The target, a bacterial DUF7718 domain-containing protein: MRTVEFRRLLDDENALRVRFGLESGQVVEFVVQLECIFENRWVAVIRYDTAHGFAHCDRLHPYEPTLKTRIETRNYNEALTVALNDLGTHWQDYRNRYERWLNQR

The starting design, a 90-residue minibinder: MSEPEELLKELVRIADEMEESLDTDPEKVQRLGKQGIEVVRKMKELKKKFDKEELEKIADKLDYIIKKSRENEQSILNFLIALVALLDEQ

The predicted pose of the binder on its target:
């Protein structure tokens, strides 16, 4: 298995963490996580991964349990693509949502 | 130079050119990624052994390119996926 891992800054306070494993021309596992700075700390806000043997998206919340949603694709190659596109495109919405939740308490 | 040697050199050239164009010509990087996939397809069709160390060097360059990329992640990822499939057959 070949593993590729990198962290991409979206700006000074927001980043994607990406890791994926390749075997025989297939993605066999991955993590794509949006991390954002709040109060000088990097906080995970939303994560796509293949833990537990299927692709899912974890909605992280500062005060409520994680909401896990299954990602329905033909394979992990497509699921990884969905994850990169979703977080690369909508990260500000996800950051803003988490920030609103933080400020509710 | 034999056809297998020509294809391997073409693959090296494509990866090198992707690295050179990474910051300046995203459309060229996309086209080179597609060309790389096509070269790998031709290499697989030959049903011959290729130098595993050379293929690993190319894969390592693609790993570097994807880590440095701000754009074209999908084209680079698809090329890397194709190359790893060929590598695992050696």
């Amino acid at each position: 298995m070949r593993t590729v891992e990198f962290r991409r800054l979206l700006d000074d306070e927001n980043a994607l963490r990406v890791r994926f494993g390749l075997e025989s021309g297939q993605v066999v596992e991955f993590v794509v996580q949006l991390e954002c700075i709040f109060e000088n700390r990097w906080v995970a806000v939303i994560r796509y991964d293949t833990a537990h043997g299927f692709a899912h998206c974890d909605r992280l919340h500062p005060y409520e349990p994680t909401l896990k949603t299954r990602i329905e694709t033909r394979n992990y190659n497509e699921a990884l693509t969905v994850a990169l596109n979703d977080l690369g495109t909508h990260w500000q919405d996800y950051r803003n949502r988490y920030e609103r939740w933080l400020n509710q308490r | 130079m034999s056809e297998p040697e020509e294809l391997l050199k073409e693959l090296v050239r494509i990866a090198d050119e992707m690295e050179e164009s990474l910051d300046t010509d995203p459309e060229k990087v996309q086209r080179l990624g597609k060309q790389g996939i096509e070269v790998v397809r031709k290499m697989k069709e030959l049903k011959k052994k290729f130098d595993k160390e050379e293929l690993e060097k190319i894969a390592d360059k693609l790993d570097y390119i994807i880590k440095k990329s701000r754009e074209n992640e999908q084209s680079i990822l698809n090329f890397l996926i194709a190359l790893v499939a060929l590598l695992d057959e050696q």

The site was a largely hydrophobic patch, formed by target F6, F20 and L22 on the strands and target L80 on a helix. Around it lay polar features of the target: R2, R8, T81 and the loop at S24 and G25. The binder met this surface with its third and fourth helices and the loop between them.

Every structure and effect described here came from computation rather than measurement. Each round made one replacement in the baseline, the best binder up to that point.

## Round 1: position 84

The run began with V to N at position 84, in helix 4, where valine rested against target L22. This was predicted to strengthen binding greatly, and the variant became the baseline. Asparagine kept the L22 contact, reached target G25 and hydrogen bonded to the backbone of both S24 and G25. Binder I66 and D88 also gained hydrogen bonds, to target R8 and S24 respectively. A small amide probably suited this spot because it could pair with exposed loop backbone, which valine's side chain cannot do.

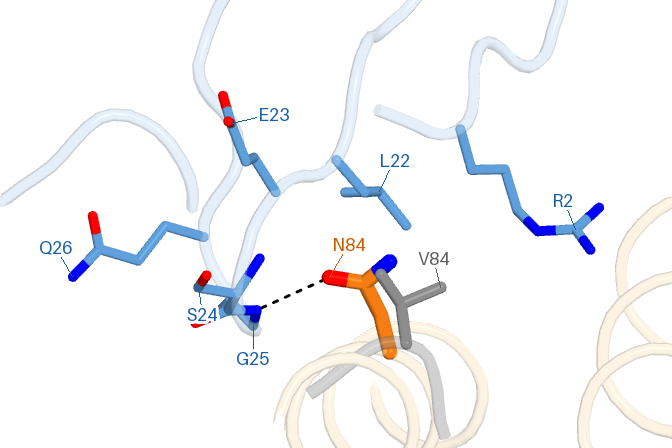
V to N at position 84, with the old side chain gray, the new one orange and target residues, including L22, S24 and G25, blue. Dashes in these pictures mark polar contacts in a single prediction; the discussion ignores those that don't recur across predictions.

## Round 2: position 9

K to E at position 9 reversed a charge in helix 1 that had no lasting contact with the target. Predicted binding hardly moved, and the baseline stood. The glutamate likewise found no partner on the target.

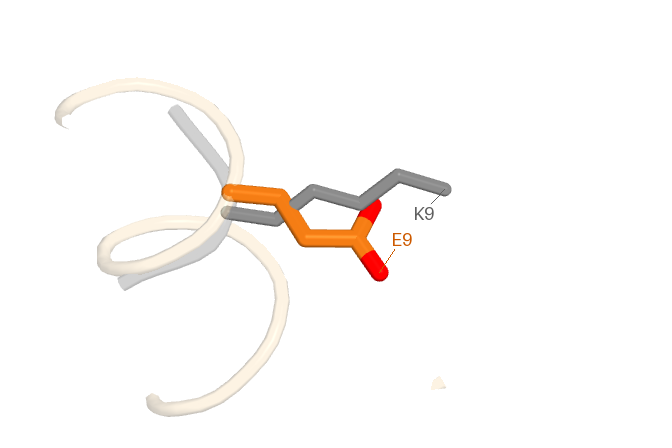
K to E at position 9, with no target residue close enough to draw.

## Round 3: position 77

L to R at position 77 replaced a helix 4 leucine lying against target F20 and L80. It was predicted to weaken binding severely and was dropped. The binder could no longer be placed reliably, plausibly because a long, charged side chain was costly to bury in the hydrophobic patch.

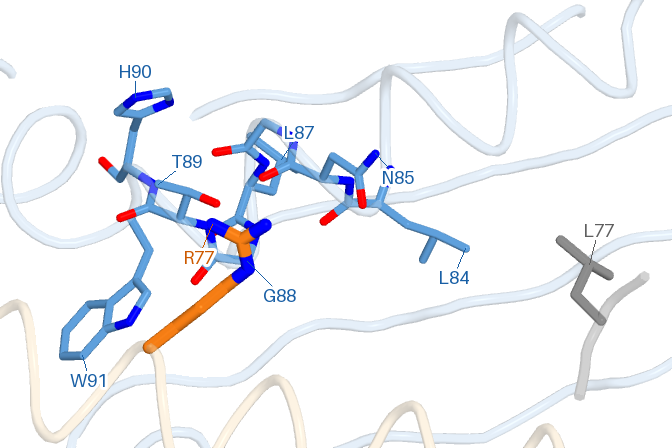
L to R at position 77, overlaid on the baseline pose, with target L84 through W91.

## Round 4: position 66

I to V at position 66 shortened a helix 3 residue that touched target F6 and hydrogen bonded through its backbone to target R8. Binding was predicted to weaken sharply, so isoleucine stayed. Valine preserved both interactions, although binder D63 lost contact with target V4. The contacts explained little of so large an effect, but the missing carbon may have loosened a close fit.

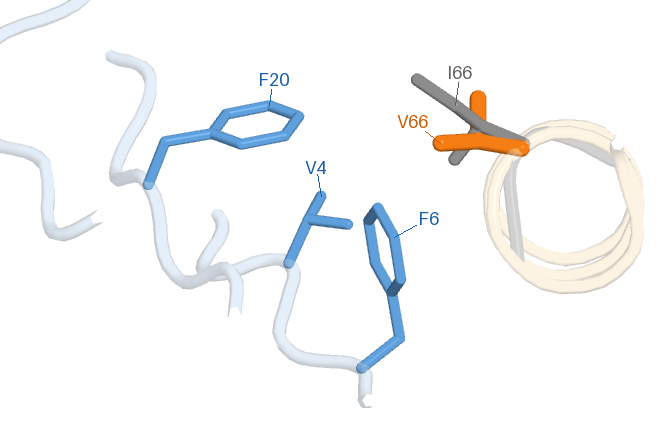
I to V at position 66, beside target V4, F6 and F20.

## Round 5: position 63

Next came D to V at position 63, where the helix 3 aspartate formed a salt bridge with target R2 and touched target V4. The replacement was predicted to weaken binding and was not kept. Valine held on to V4 but gave up the salt bridge. Binder N84 traded its loop hydrogen bonds for contact with R2, and binder Q74 lost its bond to target T81, suggesting that the acid had helped position the wider interface.

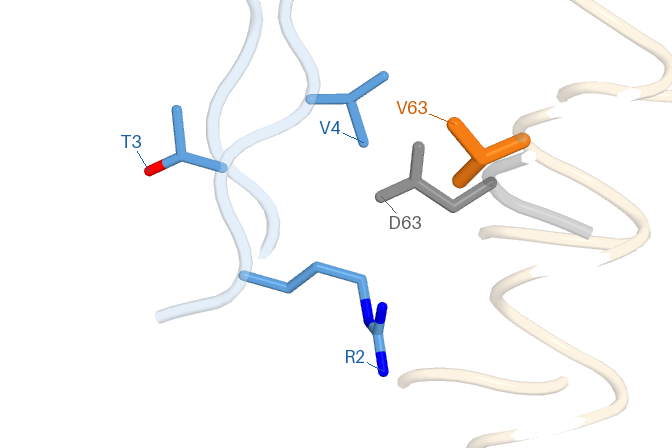
D to V at position 63, with target R2, T3 and V4.

## Round 6: position 73

E to N at position 73 changed a loop residue that lay against target R8 and formed a salt bridge with it. This was predicted to strengthen binding, and it joined N84 in the baseline. N73 itself made no persistent contact, but its neighbour N72 now touched target L84 and hydrogen bonded to target N85. Releasing the salt bridge may have let the loop settle against the target's helix.

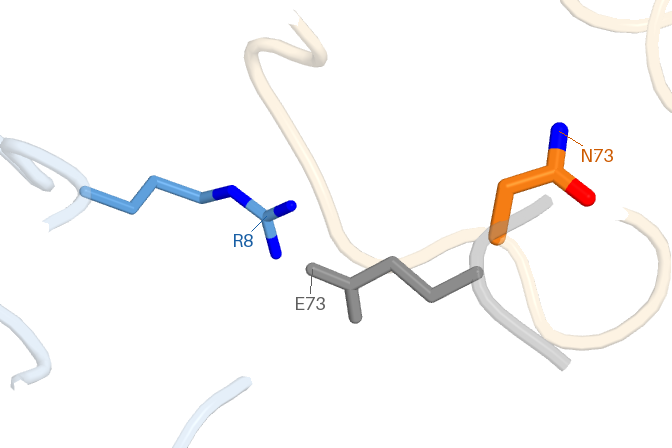
E to N at position 73, shown with target R8.

## Round 7: position 19

In helix 1, E to L at position 19 replaced an acid that did not engage the target. The prediction was essentially unchanged, and glutamate was retained. Leucine also stayed out of the interface. Binder N72 lost its packing against target L84, so that contact alone probably counted for little.

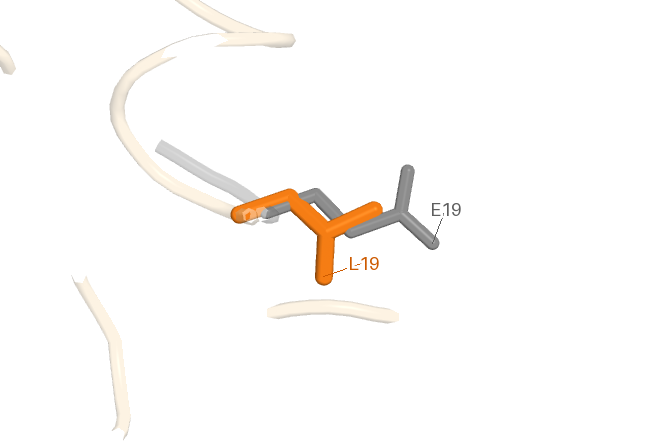
E to L at position 19, with no target residue in drawing range.

## Round 8: position 24

T to N at position 24 altered a binder loop residue with no regular partner on the target. It was predicted neither to strengthen nor to weaken binding appreciably, leaving the baseline as it was. Asparagine made no lasting contact either, which likely explained the indifference.

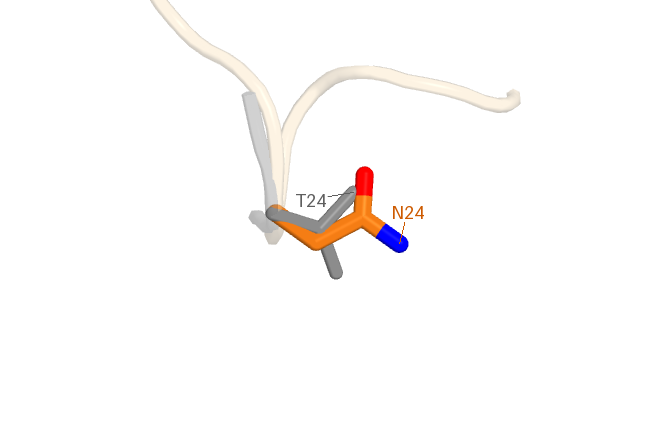
T to N at position 24, too far from the target for any of its residues to appear.

## Round 9: position 66

I to W at position 66 put an indole where isoleucine met target F6, its backbone bonded to target R8. Much weaker binding was predicted, and the variant was set aside. No dependable pose emerged, so the cause could only be inferred: tryptophan was probably too bulky for the space against the strands.

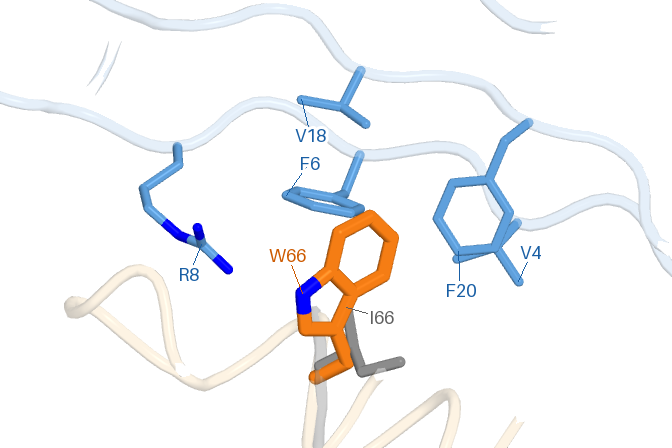
I to W at position 66, overlaid on the baseline pose, with target V4, F6, R8, V18 and F20.

## Round 10: position 74

Q to E at position 74 changed a helix 4 glutamine that both touched target T81 and hydrogen bonded to it. Predicted binding stayed about level, and the baseline kept glutamine. Glutamate still leaned on T81 without the hydrogen bond, which suggested that the bond was dispensable.

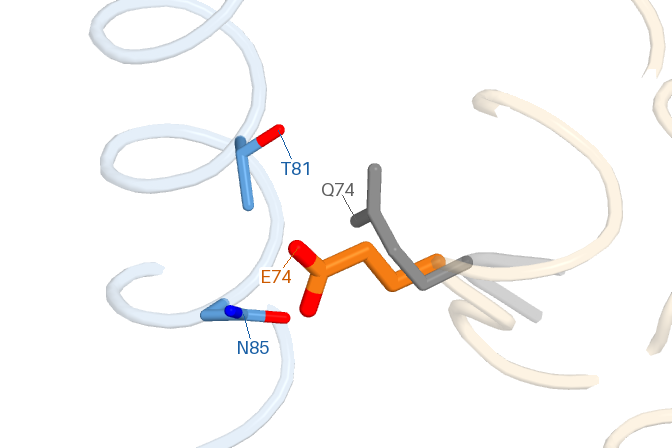
Q to E at position 74, near target T81 and N85.

## Round 11: position 77

L to I at position 77 moved the branch point of the side chain contacting target F20 and L80. This made little difference to predicted binding and was not carried forward. Isoleucine touched target F6 and F20. A backbone hydrogen bond from binder E71 to target R8 replaced those from I66 and S69, and binder D63 left target V4. The patch apparently accepted another hydrophobic residue of the same size, with some rearrangement.

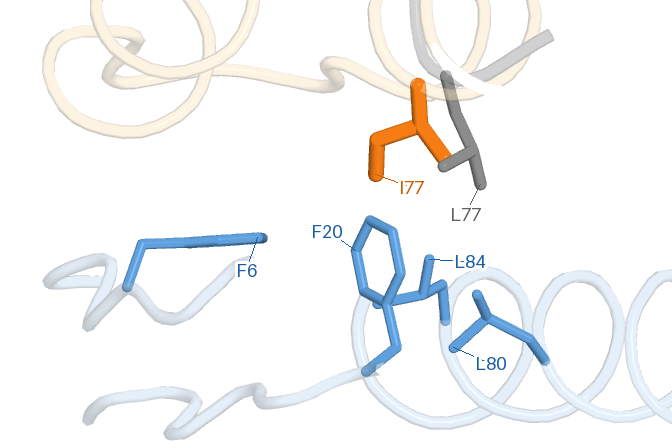
L to I at position 77, among target F6, F20, L80 and L84.

## Round 12: position 84

N to H at position 84 replaced the asparagine that touched target L22 and bonded to the backbone of S24 and G25. It was predicted to weaken binding greatly, so asparagine remained. Histidine lay against target R2 and L22 without the loop bonds. Binder E56, D60 and D63 all lost their salt bridges to R2, and binder K52 brought a like charge close to it. The ring seemed to disturb both polar anchors, outweighing new hydrogen bonds from binder N72.

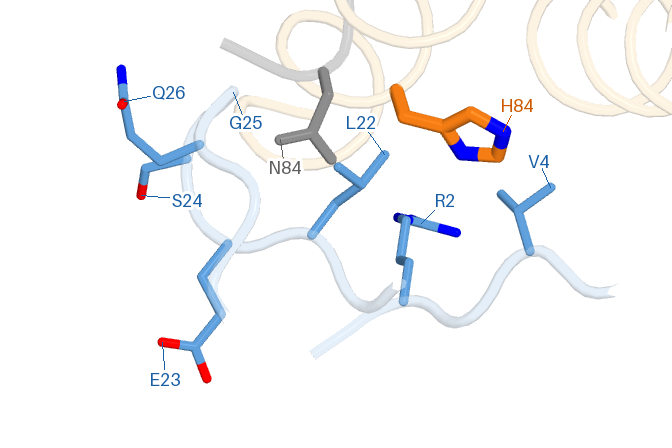
N to H at position 84, with target R2, V4 and L22 through Q26.

## Round 13: position 66

I to D at position 66 substituted an acid for the isoleucine contacting target F6 and R8. Predicted binding fell steeply, and the baseline was unchanged. The complex had no trustworthy arrangement. A short carboxylate would probably fill the space poorly and have to shed water beside an aromatic ring.

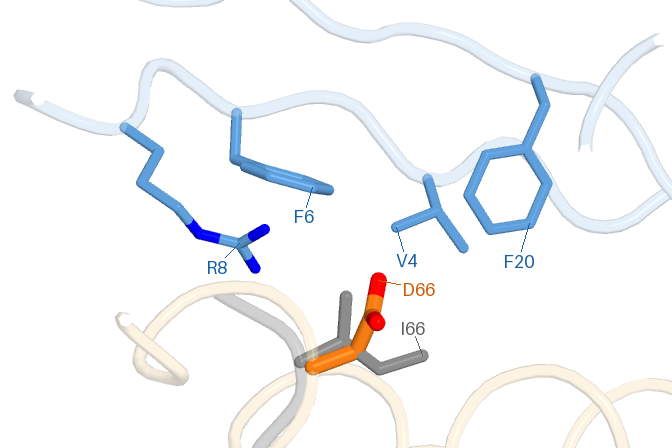
I to D at position 66, overlaid on the baseline pose, with target V4, F6, R8 and F20.

## Round 14: position 66

I to T at position 66 exchanged the same isoleucine, with its contacts to target F6 and R8, for another beta-branched residue. This too was predicted to weaken binding severely and was discarded. Threonine still touched F6, but the backbone bond to R8 disappeared, as did the contact between binder L80 and target R2. Branching alone appeared insufficient without isoleucine's size and hydrophobicity.

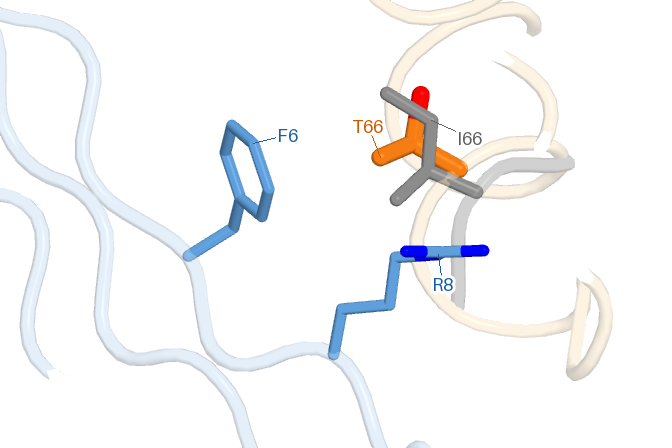
I to T at position 66, with the old binder overlaid on the new pose, beside target F6 and R8.

## Round 15: position 81

In helix 4, I to N at position 81 replaced a side chain resting on target L22 and G25. The prediction was for far weaker binding, and isoleucine was kept. The variant's placement was too uncertain to read contacts from. The amide probably removed needed hydrophobic cover without finding hydrogen-bond partners as binder N84 had.

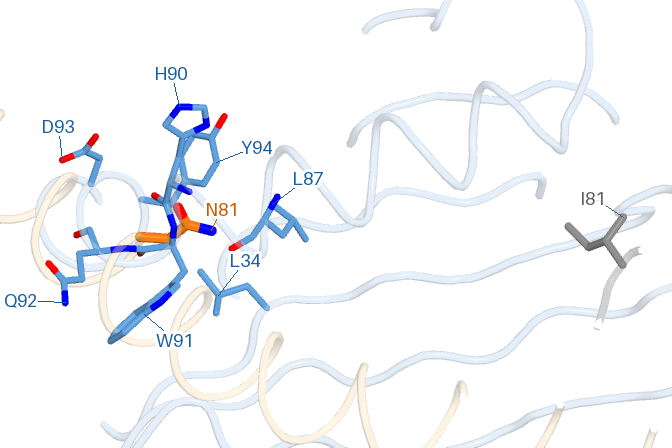
I to N at position 81, overlaid on the baseline pose, with target residues including L34, L87, W91 and Y94.

## Round 16: position 74

Q to K at position 74 put a positive charge where glutamine touched and hydrogen bonded to target T81. Binding was predicted to weaken, and the baseline stood. Lysine kept only the packing, while binder N72 switched its hydrogen bond from target N85 to the backbone of target L84. Since glutamate had lost the T81 bond harmlessly, lysine's charge or length, or the shift at N72, was the likelier cause.

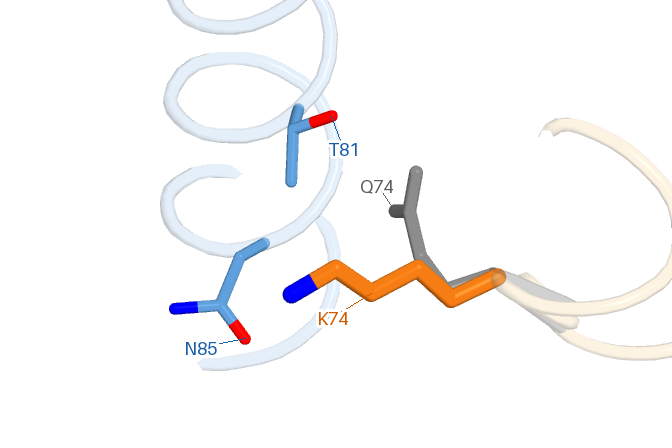
Q to K at position 74, near target T81 and N85.

## Round 17: position 80

L to Y at position 80 enlarged a binder helix 4 residue that touched target R2 and L22. It was predicted to weaken binding sharply and was not adopted. Tyrosine contacted target V4, F20 and L22. Target R2 gained a hydrogen bond from binder N84 but lost its salt bridges to E56, D60 and D63. The phenol may have pushed the arginine away from these acids.

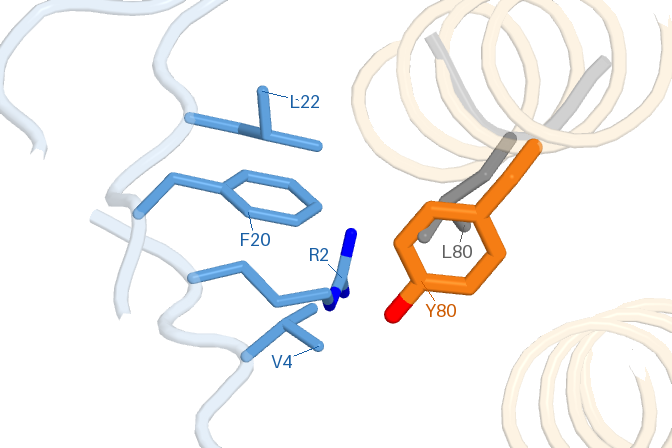
L to Y at position 80, with target R2, V4, F20 and L22.

## Round 18: position 80

L to F at position 80 placed a ring without a hydroxyl where the binder's leucine met target R2 and L22. This was predicted to weaken binding, though less than tyrosine, and leucine stayed. Phenylalanine kept both contacts, added target V4 and F20, and spared the salt bridges. However, binder D63 and L77 lost their packing against target V4 and L80 respectively, and binder N84 lost its bond to target S24. Either ring probably crowded its neighbours, with the hydroxyl adding further disruption.

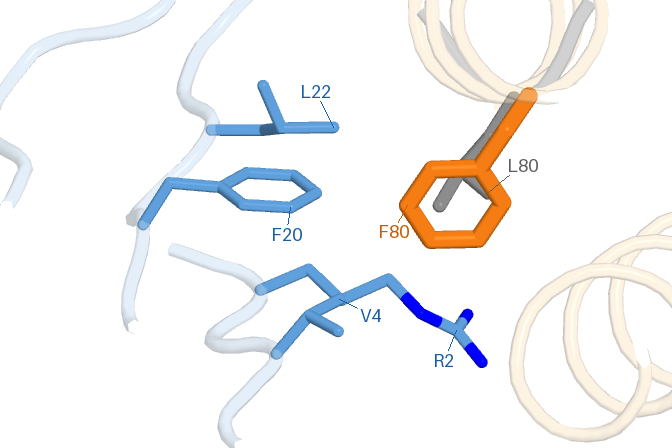
L to F at position 80, with target R2, V4, F20 and L22.

## The final design

The best design carried V to N at position 84 and E to N at position 73. It had a confidently modelled interface and was predicted to bind far more strongly than the start.

Its sequence: MSEPEELLKELVRIADEMEESLDTDPEKVQRLGKQGIEVVRKMKELKKKFDKEELEKIADKLDYIIKKSRENNQSILNFLIALNALLDEQ

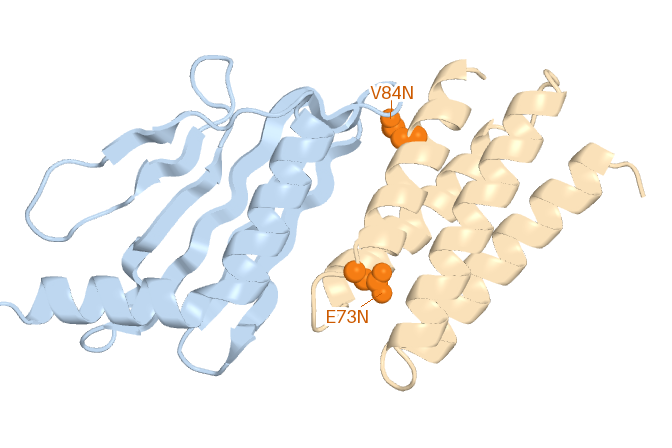
The whole final complex, with the target pale blue, the binder pale orange and the replaced side chains, N73 and N84, as orange spheres.

## What the target wanted

The predictions favored a closely fitted aliphatic centre on the binder, facing target F6, F20 and L22. Position 66 preferred isoleucine to every alternative tried, even valine. Position 77 accepted leucine or isoleucine, position 80 preferred leucine to aromatic rings, and position 81 preferred isoleucine to asparagine. Charge, polarity and extra bulk were best avoided here, even when a larger residue touched more of the target.

At the rim, the predictions favored a small amide at binder position 84 to pair with the backbone of target S24 and G25, and an acid at position 63 to hold target R2 alongside binder E56 and D60. Position 73 did better with asparagine than with a salt-bridging glutamate, and position 74 did better with glutamine or glutamate than with lysine. Replacements away from the interface offered no predicted gain.